Mutations in a minibinder against a lasso peptide biosynthesis protein

The target is a lasso peptide biosynthesis protein from Gammaproteobacteria, or possibly one domain of it. Its site combines helices bearing aromatic and acidic side chains with a loop that presents proline and methionine. The binder has 87 residues and meets this site mainly through its first and third helices. All structures and binding outcomes here are computed predictions, and none comes from an experiment.

Target sequence: MESWLAIINRNIQNKNDEIISQLYSELLQFIVETEYKGGCHDTSAVLHVVLNELGIKNSLCIGEVKTGEKYFDHSWIEIDGKIYDAAICMPLDGGLWHPPVFASIDLDSETKTELGYGIPSPVGLDEPARSIAQINLGNYALQDPMPNRLWFMAEQFASELGYELDAEELKQKYASKLRVLRGDSL

Starting binder sequence: MPETPEERRARKARRFAAELREDFLAILDQYGARGPAEERFERMFAEVMRTGSARLWLDLIQYVFAVFVRLARRAERETGIPIPILQ

Backbone model:
Amino acid sequence: MESWLAIINRNIQNKNDEIISQLYSELLQFIVETEYKGGCHDTSAVLHVVLNELGIKNSLCIGEVKTGEKYFDHSWIEIDGKIYDAAICMPLDGGLWHPPVFASIDLDSETKTELGYGIPSPVGLDEPARSIAQINLGNYALQDPMPNRLWFMAEQFASELGYELDAEELKQKYASKLRVLRGDSL
Amino acid sequence: MPETPEERRARKARRFAAELREDFLAILDQYGARGPAEERFERMFAEVMRTGSARLWLDLIQYVFAVFVRLARRAERETGIPIPILQ
């Protein structure tokens, strides 16, 4: 954890990078410290909502990620063409593990990630990821047995950075948002 | 007297935890899984209610999600019906 945070801090160049790094680092610490497995769609959506509230333009992406000859379905954030992916370091059992990616930087090597984000496989997205790619965040949240969990998480992470947001207002504002599909995998 | 920012966050954490408890107990009933999972949840819930801690609330969220994933994956294996939220 400390080495990953040190690499993130070395790659802060401006005030927006400071805000992005703080939020990303809080999310990464949550994922690792609680062992929040299989949360790529959830945690990227939380990051998307909070970044937008802080005035930081970003894309909430869904698609396939290529590693060597293997592919897996994933969600991540793009800011100014750079990849932000914390959840990849905490897969479900049997999932592919990789170091987190910050600003397209592999946090183990401190070099550009070798992961191929948005590179489609011959078979495309699995049924669950295909469904997620086709629904807005409001409907995504309603499929959760805890339908307010996403919005409460967003409010809480913003609060850790000193921003007072309201979960109900976030739900109303972001319910219509769709993920951006990367690659041609529908 | 006006509520401080810290008091407001604690009140919200307690309210969110109470809503989460209703949802979690419903999940356990749905899967017939009342028992050790409920007991651990209640201990964690009691600490959130006592402290109003946002950190402990996040631990509770993770626990509930982890239990749901485990129970849903078992049901998916037994029925063969995919559960979309499991990714």
């Amino acid at each position: 954890m400390e080495s990953w945070l040190a690499i993130i801090n070395r790659n802060i160049q401006n005030k927006n990078d400071e805000i992005i790094s703080q939020l990303y680092s809080e999310l990464l610490q949550f994922i690792v410290e609680t062992e929040y497995k299989g949360g790529c769609h959830d945690t990227s959506a939380v990051l998307h909502v909070v970044l937008n509230e802080l005035g930081i333009k970003n894309s909430l992406c869904i698609g396939e990620v290529k590693t060597g000859e293997k592919y897996f379905d994933h969600s991540w954030i793009e800011i100014d063409g750079k990849i932000y992916d914390a959840a990849i370091c905490m897969p479900l059992d049997g999932g592919l593990w990789h170091p987190p990616v910050f600003a397209s930087i592999d946090l183990d090597s401190e070099t550009k990630t070798e992961l191929g984000y948005g590179i489609p496989s011959p078979v495309g997205l699995d049924e669950p990821a295909r469904s997620i790619a086709q629904i807005n965040l409001g409907n995504y949240a309603l499929q959760d047995p805890m339908p307010n969990r996403l919005w409460f998480m967003a409010e809480q992470f913003a609060s850790e950075l000193g921003y007072e947001l309201d979960a109900e207002e976030l739900k109303q504002k972001y319910a219509s948002k769709l993920r951006v599909l990367r690659g041609d995998s529908l | 007297m006006p509520e401080t920012p810290e008091e407001r966050r604690a009140r919200k954490a307690r309210r969110f935890a109470a809503e989460l408890r209703e949802d979690f107990l419903a999940i356990l009933d749905q899967y017939g899984a009342r028992g050790p999972a409920e007991e651990r949840f209640e201990r964690m819930f009691a600490e959130v209610m006592r402290t109003g801690s946002a950190r402990l609330w996040l631990d509770l969220i993770q626990y509930v999600f982890a239990v749901f994933v485990r129970l849903a994956r078992r049901a998916e294996r037994e029925t063969g019906i995919p559960i979309p939220i499991l990714q």

Each mutant is built on and compared with the reference, the best design up to that point, which is initially the starting binder. Mutations always refer to binder residues.

F16Q in helix 1 and W57A in helix 3 together greatly improve predicted binding. Both original aromatic rings lie against target F152, with W57 also reaching target M153 and Q156. Q16 keeps the F152 contact and hydrogen-bonds to target E155 and Q156, while A57 touches only Q156. Nearby, binder L20 gains contact with F152, and binder E19 forms a hydrogen bond to target N148. Removing bulk may let the helices settle more closely, although neither mutation is tested alone. This mutant becomes the reference.

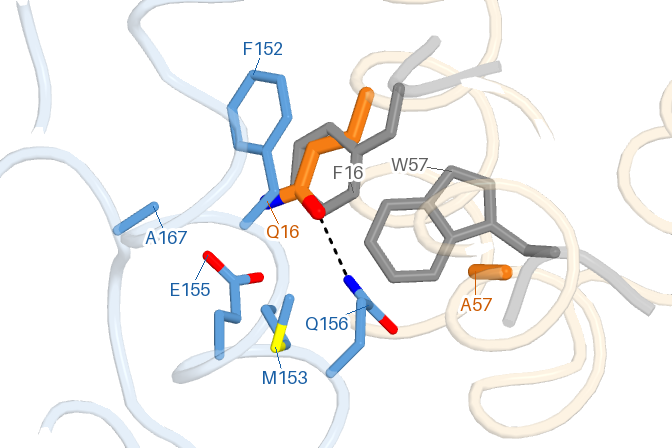
F16Q and W57A beside target F152, M153, E155 and Q156, with old side chains in gray, new ones in orange and target residues in blue. The close-ups each come from a single predicted structure, whose polar contacts are dashed; the text follows the consensus of the predictions, so the two can differ.

With A54L and D59S, both in helix 3, predicted binding is greatly reduced. A54 sits against target S159 and E160, whereas leucine keeps only S159, and binder A57 and L58 lose target Q156 and M153, respectively. Position 59 only grazes target F30 and T34 in either form. The larger leucine may push the helix away, but an effect of D59S cannot be excluded.

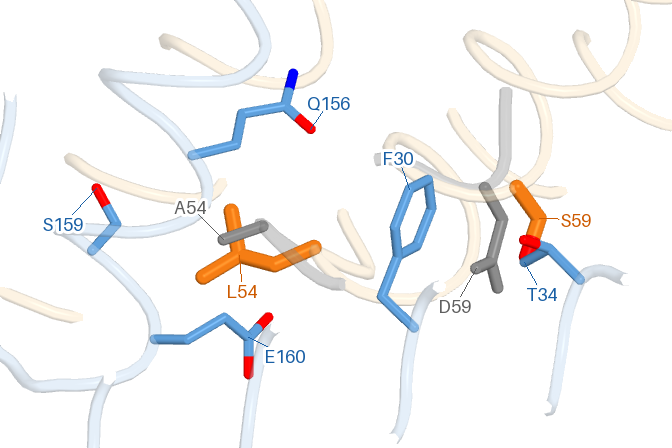
A54L and D59S with target F30, T34, S159 and E160.

Q87W, at the binder's C-terminus, leaves predicted binding essentially unchanged. Glutamine rests on target P128, while tryptophan only brushes target G38, H41, L92 and Y140. Binder L86 gains target I132 and Q143 as binder I85 loses target D144, suggesting that the tail exchanges one comparable arrangement for another. The mutation is not kept.

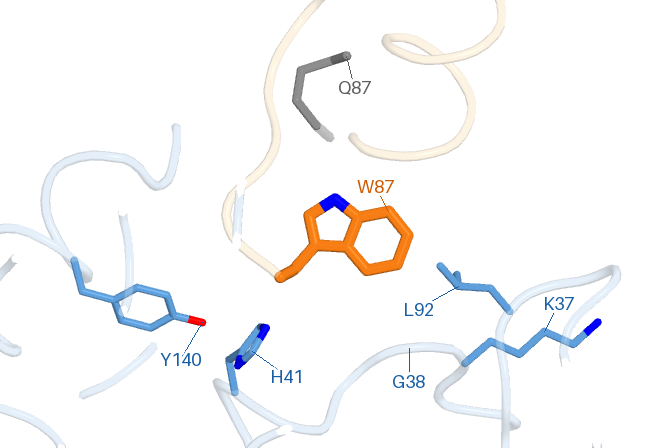
Q87W near target G38, H41, L92 and Y140, with the old binder superimposed on the new pose.

Combining L20M in helix 1 with A54Y sharply reduces predicted binding. Methionine preserves the contacts of L20 with target M146 and F152. Y54 hydrogen-bonds to target E155 and lies against Q156 and S159, but gives up E160, and binder A57 again separates from Q156. Crowding at position 54 is a plausible cause, though the pairing leaves it unproven.

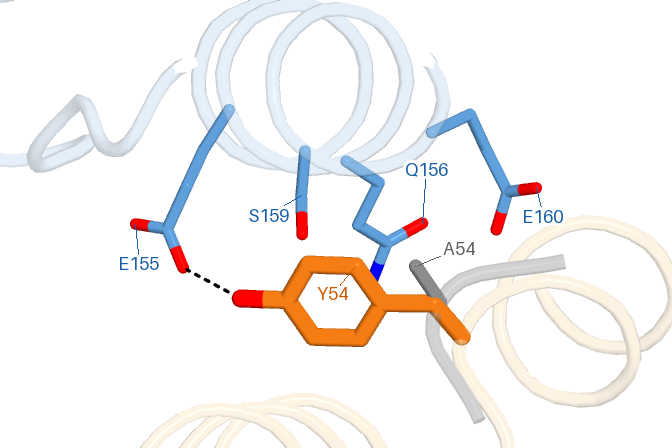
A54Y with target E155, Q156, S159 and E160.

For K12M in helix 1, predicted binding is greatly reduced. K12 forms salt bridges with target E155 and D166 and a hydrogen bond to the backbone of target L165. Methionine has a similar reach but no charged amino group, and merely rests against E155. This acidic patch appears to need a positive partner.

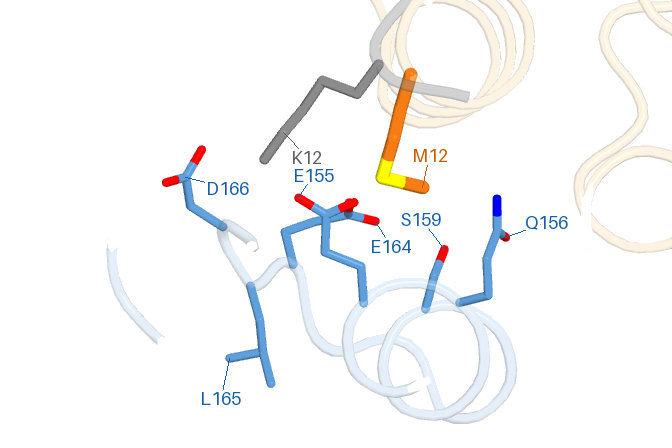
K12M with target E155, E164, L165 and D166.

A54D alone reduces predicted binding by a large margin. Aspartate turns the alanine's contact with target S159 into a hydrogen bond, but places a negative charge beside target E160. Binder K12 loses its salt bridge to target E155, and binder A57 loses target Q156. Repulsion probably contributes, yet the A57 contact also disappears in the leucine and tyrosine mutants, pointing to limited room at position 54 as the shared problem.

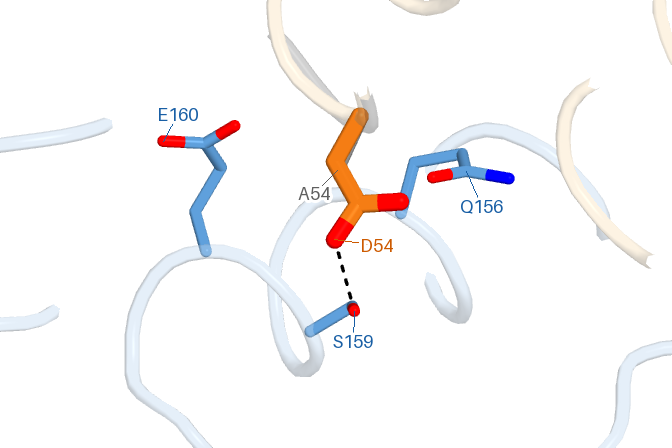
A54D with target Q156, S159 and E160.

Predicted binding is about the same with Q16N. The shorter amide still touches target F152 and hydrogen-bonds to target E155, but no longer bonds to Q156. Binder K12 shifts a salt bridge from E155 to target E164. The Q156 hydrogen bond thus seems dispensable, and the lysine seems able to switch acidic partners. The reference retains Q16.

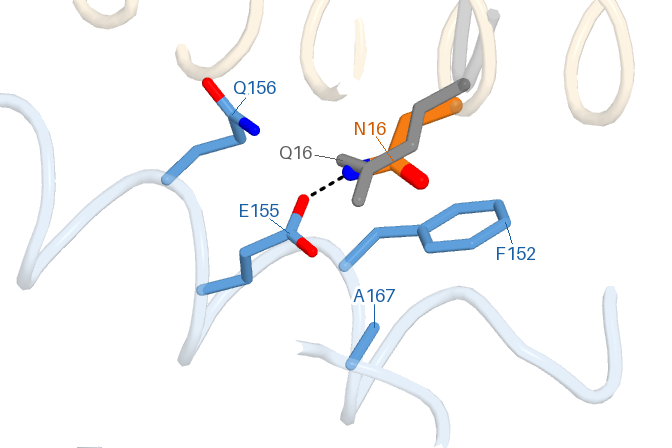
Q16N with target F152, E155 and Q156.

Pairing Q16N with L20I also leaves predicted binding effectively unchanged. N16 behaves as it does alone, and isoleucine meets target M146 and F152 just as leucine does. This hydrophobic patch apparently accepts either branching pattern in a side chain of the same size. Neither mutation is carried forward.

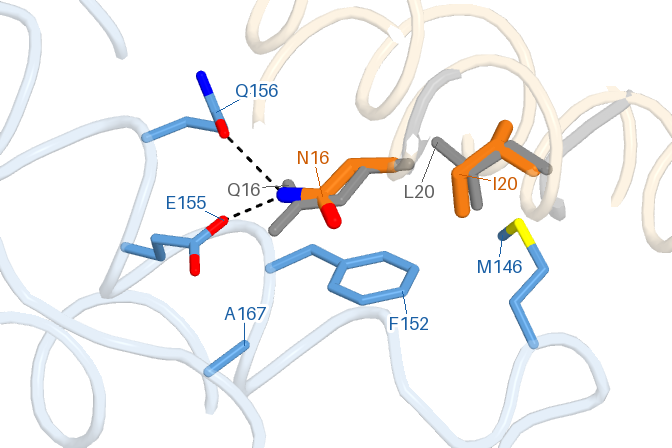
Q16N and L20I with target M146, F152, E155 and Q156.

The helix 1 mutations R8H and E19H reduce predicted binding. H8 stays against target E164, but a hydrogen bond replaces the arginine's salt bridge. H19 keeps the glutamate's contact with target F152 and loses its hydrogen bond to target N148. Binder L20 also parts from target M146 and F152. Histidine, being mostly neutral, is probably a poor substitute for these charged side chains, although the two effects cannot be separated.

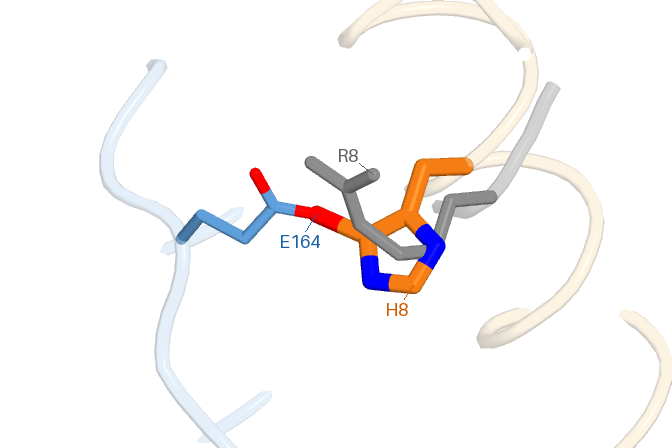
R8H with target E164.

When Q16S accompanies L20F, predicted binding is greatly reduced. Serine retains contact with target F152 and the hydrogen bond to E155, as the tolerated asparagine does. F20 stays on F152 but exchanges target M146 for R149. Farther along helix 1, R8 loses its salt bridge to target E164, and K12 loses its links to target E155 and L165 while gaining E169. The bulky ring may displace the helix, possibly helped by the smaller residue at position 16.

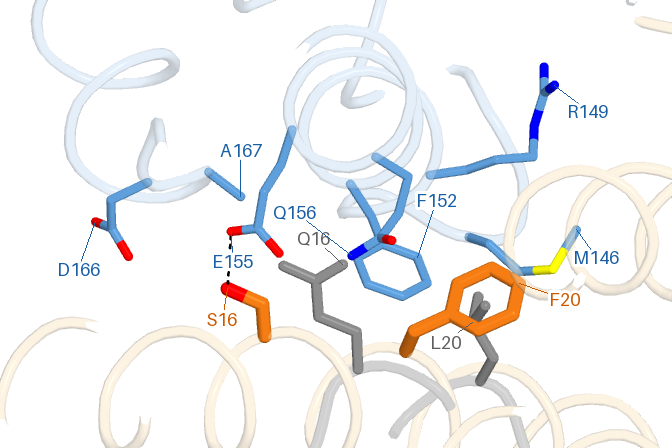
Q16S and L20F with target M146, R149, F152 and E155.

A18E and D23E, both in helix 1, make no appreciable difference to predicted binding. Position 18 has no persistent contact with the target as either residue, and E23 lies against target M146 as D23 does. The added charge and length seem to find no new partner, and the reference stays as it is.

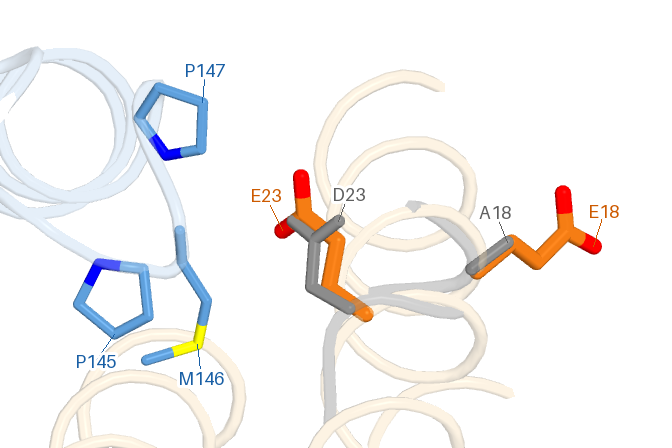
D23E and A18E with target P145, M146 and P147.

The mutant carrying Q16Y and, in helix 3, R55K shows roughly unchanged predicted binding. Tyrosine contacts target F152 without the glutamine's hydrogen bonds. K55 preserves the arginine's salt bridge to target E33, but the backbone hydrogen bond to target E160 is lost. Tolerance of a ring at position 16 hints that the earlier improvement owes much to W57A, though no mutant isolates it. Neither Q16Y nor R55K is adopted.

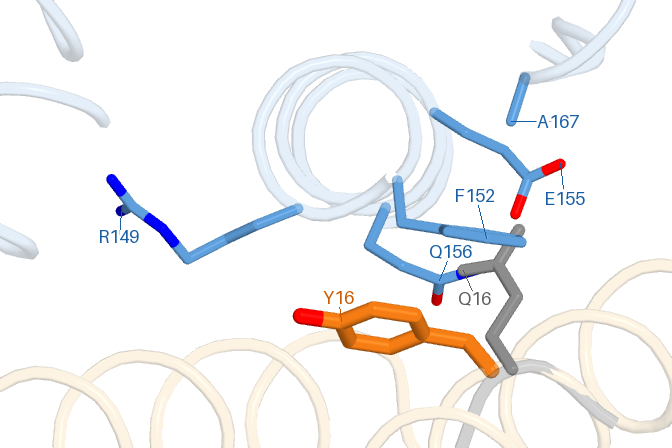
Q16Y with target R149, F152, E155 and Q156.

L58M in helix 3 strongly reduces predicted binding. Leucine nestles among target F30, M153, Q156 and F157. Methionine loses M153, and the neighboring binder residues A54 and A57 lose their contacts with target S159, E160 and Q156. Since both side chains are hydrophobic, the branched shape of leucine is the likely requirement, filling the pocket in a way that seats the adjacent helical turn.

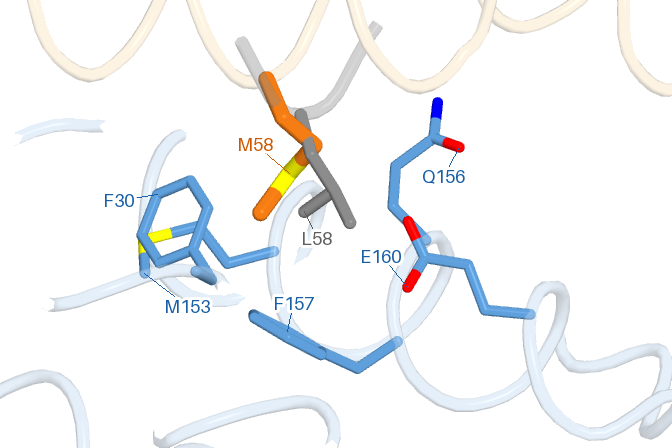
L58M with target F30, M153, Q156 and F157.

With E19K in helix 1 and Q62M in helix 3, predicted binding is again greatly reduced. K19 still touches target F152 but lacks the glutamate's hydrogen bond to N148, and binder L20 and I27 lose target F152 and M146, respectively. M62 keeps the glutamine's contacts with target F30, T34 and Y36 and adds M153. Both mutants that replace E19 lose the N148 bond and fare worse, suggesting a role for the glutamate, but each carries a second mutation.

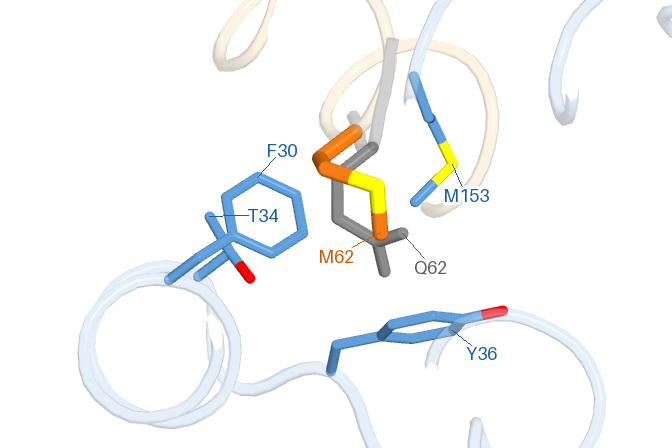
Q62M with target F30, T34, Y36 and M153.

V64A in helix 3 improves predicted binding. Valine and alanine both touch target M146, so the contact changes lie elsewhere: binder L86 gains target I132, Y140 and Q143, while binder I85 loses target D144 and binder L20 loses target F152. A smaller side chain may accommodate the M146 loop more comfortably. However, a similar rearrangement of the tail brings no benefit with Q87W, so the contacts do not fully explain the gain. This mutant becomes the reference.

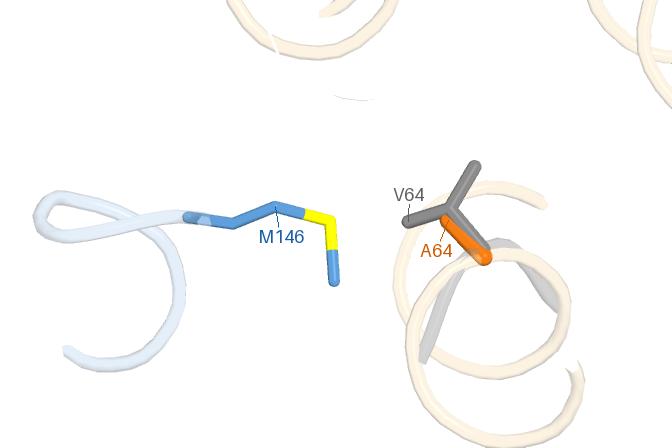
V64A with target M146.

The best design overall carries F16Q, W57A and V64A. Its predicted binding is greatly improved over that of the starting binder, and its interface is modelled with confidence.

Final binder sequence: MPETPEERRARKARRQAAELREDFLAILDQYGARGPAEERFERMFAEVMRTGSARLALDLIQYAFAVFVRLARRAERETGIPIPILQ

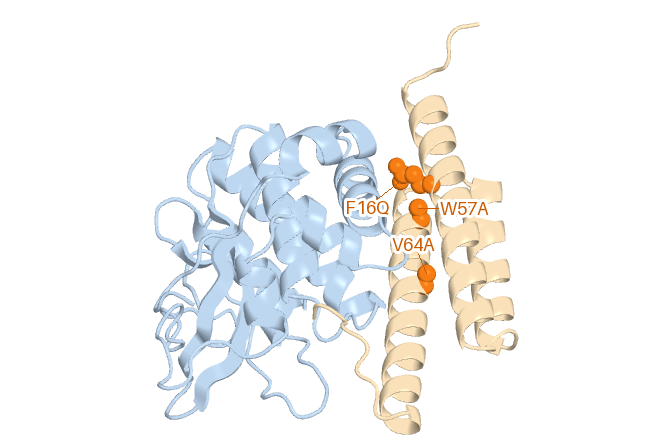
The final complex, with the target in pale blue, the binder in pale orange and the side chains changed by F16Q, W57A and V64A as orange spheres.

The predictions favor a binder whose helix 3 combines well-fitted hydrophobic side chains with small neighbors. Leucine is preferred at position 58, in the pocket formed by target F30, M153, Q156 and F157, and the best design has alanine at positions 54, 57 and 64. Binder I61, F65 and F68 extend the contact surface toward target R149, Y36 and P145, although none is varied here.

On helix 1, the predictions favor lysine at position 12 facing target E155 and D166. Paired mutations give more tentative support to arginine at 8, glutamate at 19 and leucine or isoleucine at 20. Position 16 accepts glutamine, asparagine or, alongside R55K, tyrosine, and positions 18, 23, 55 and 87 tolerate the substitutions examined. The changes to avoid are bulk or negative charge at 54, loss of the positive charge at 12, methionine at 58 and, less certainly, large aromatic rings at 20 and 57.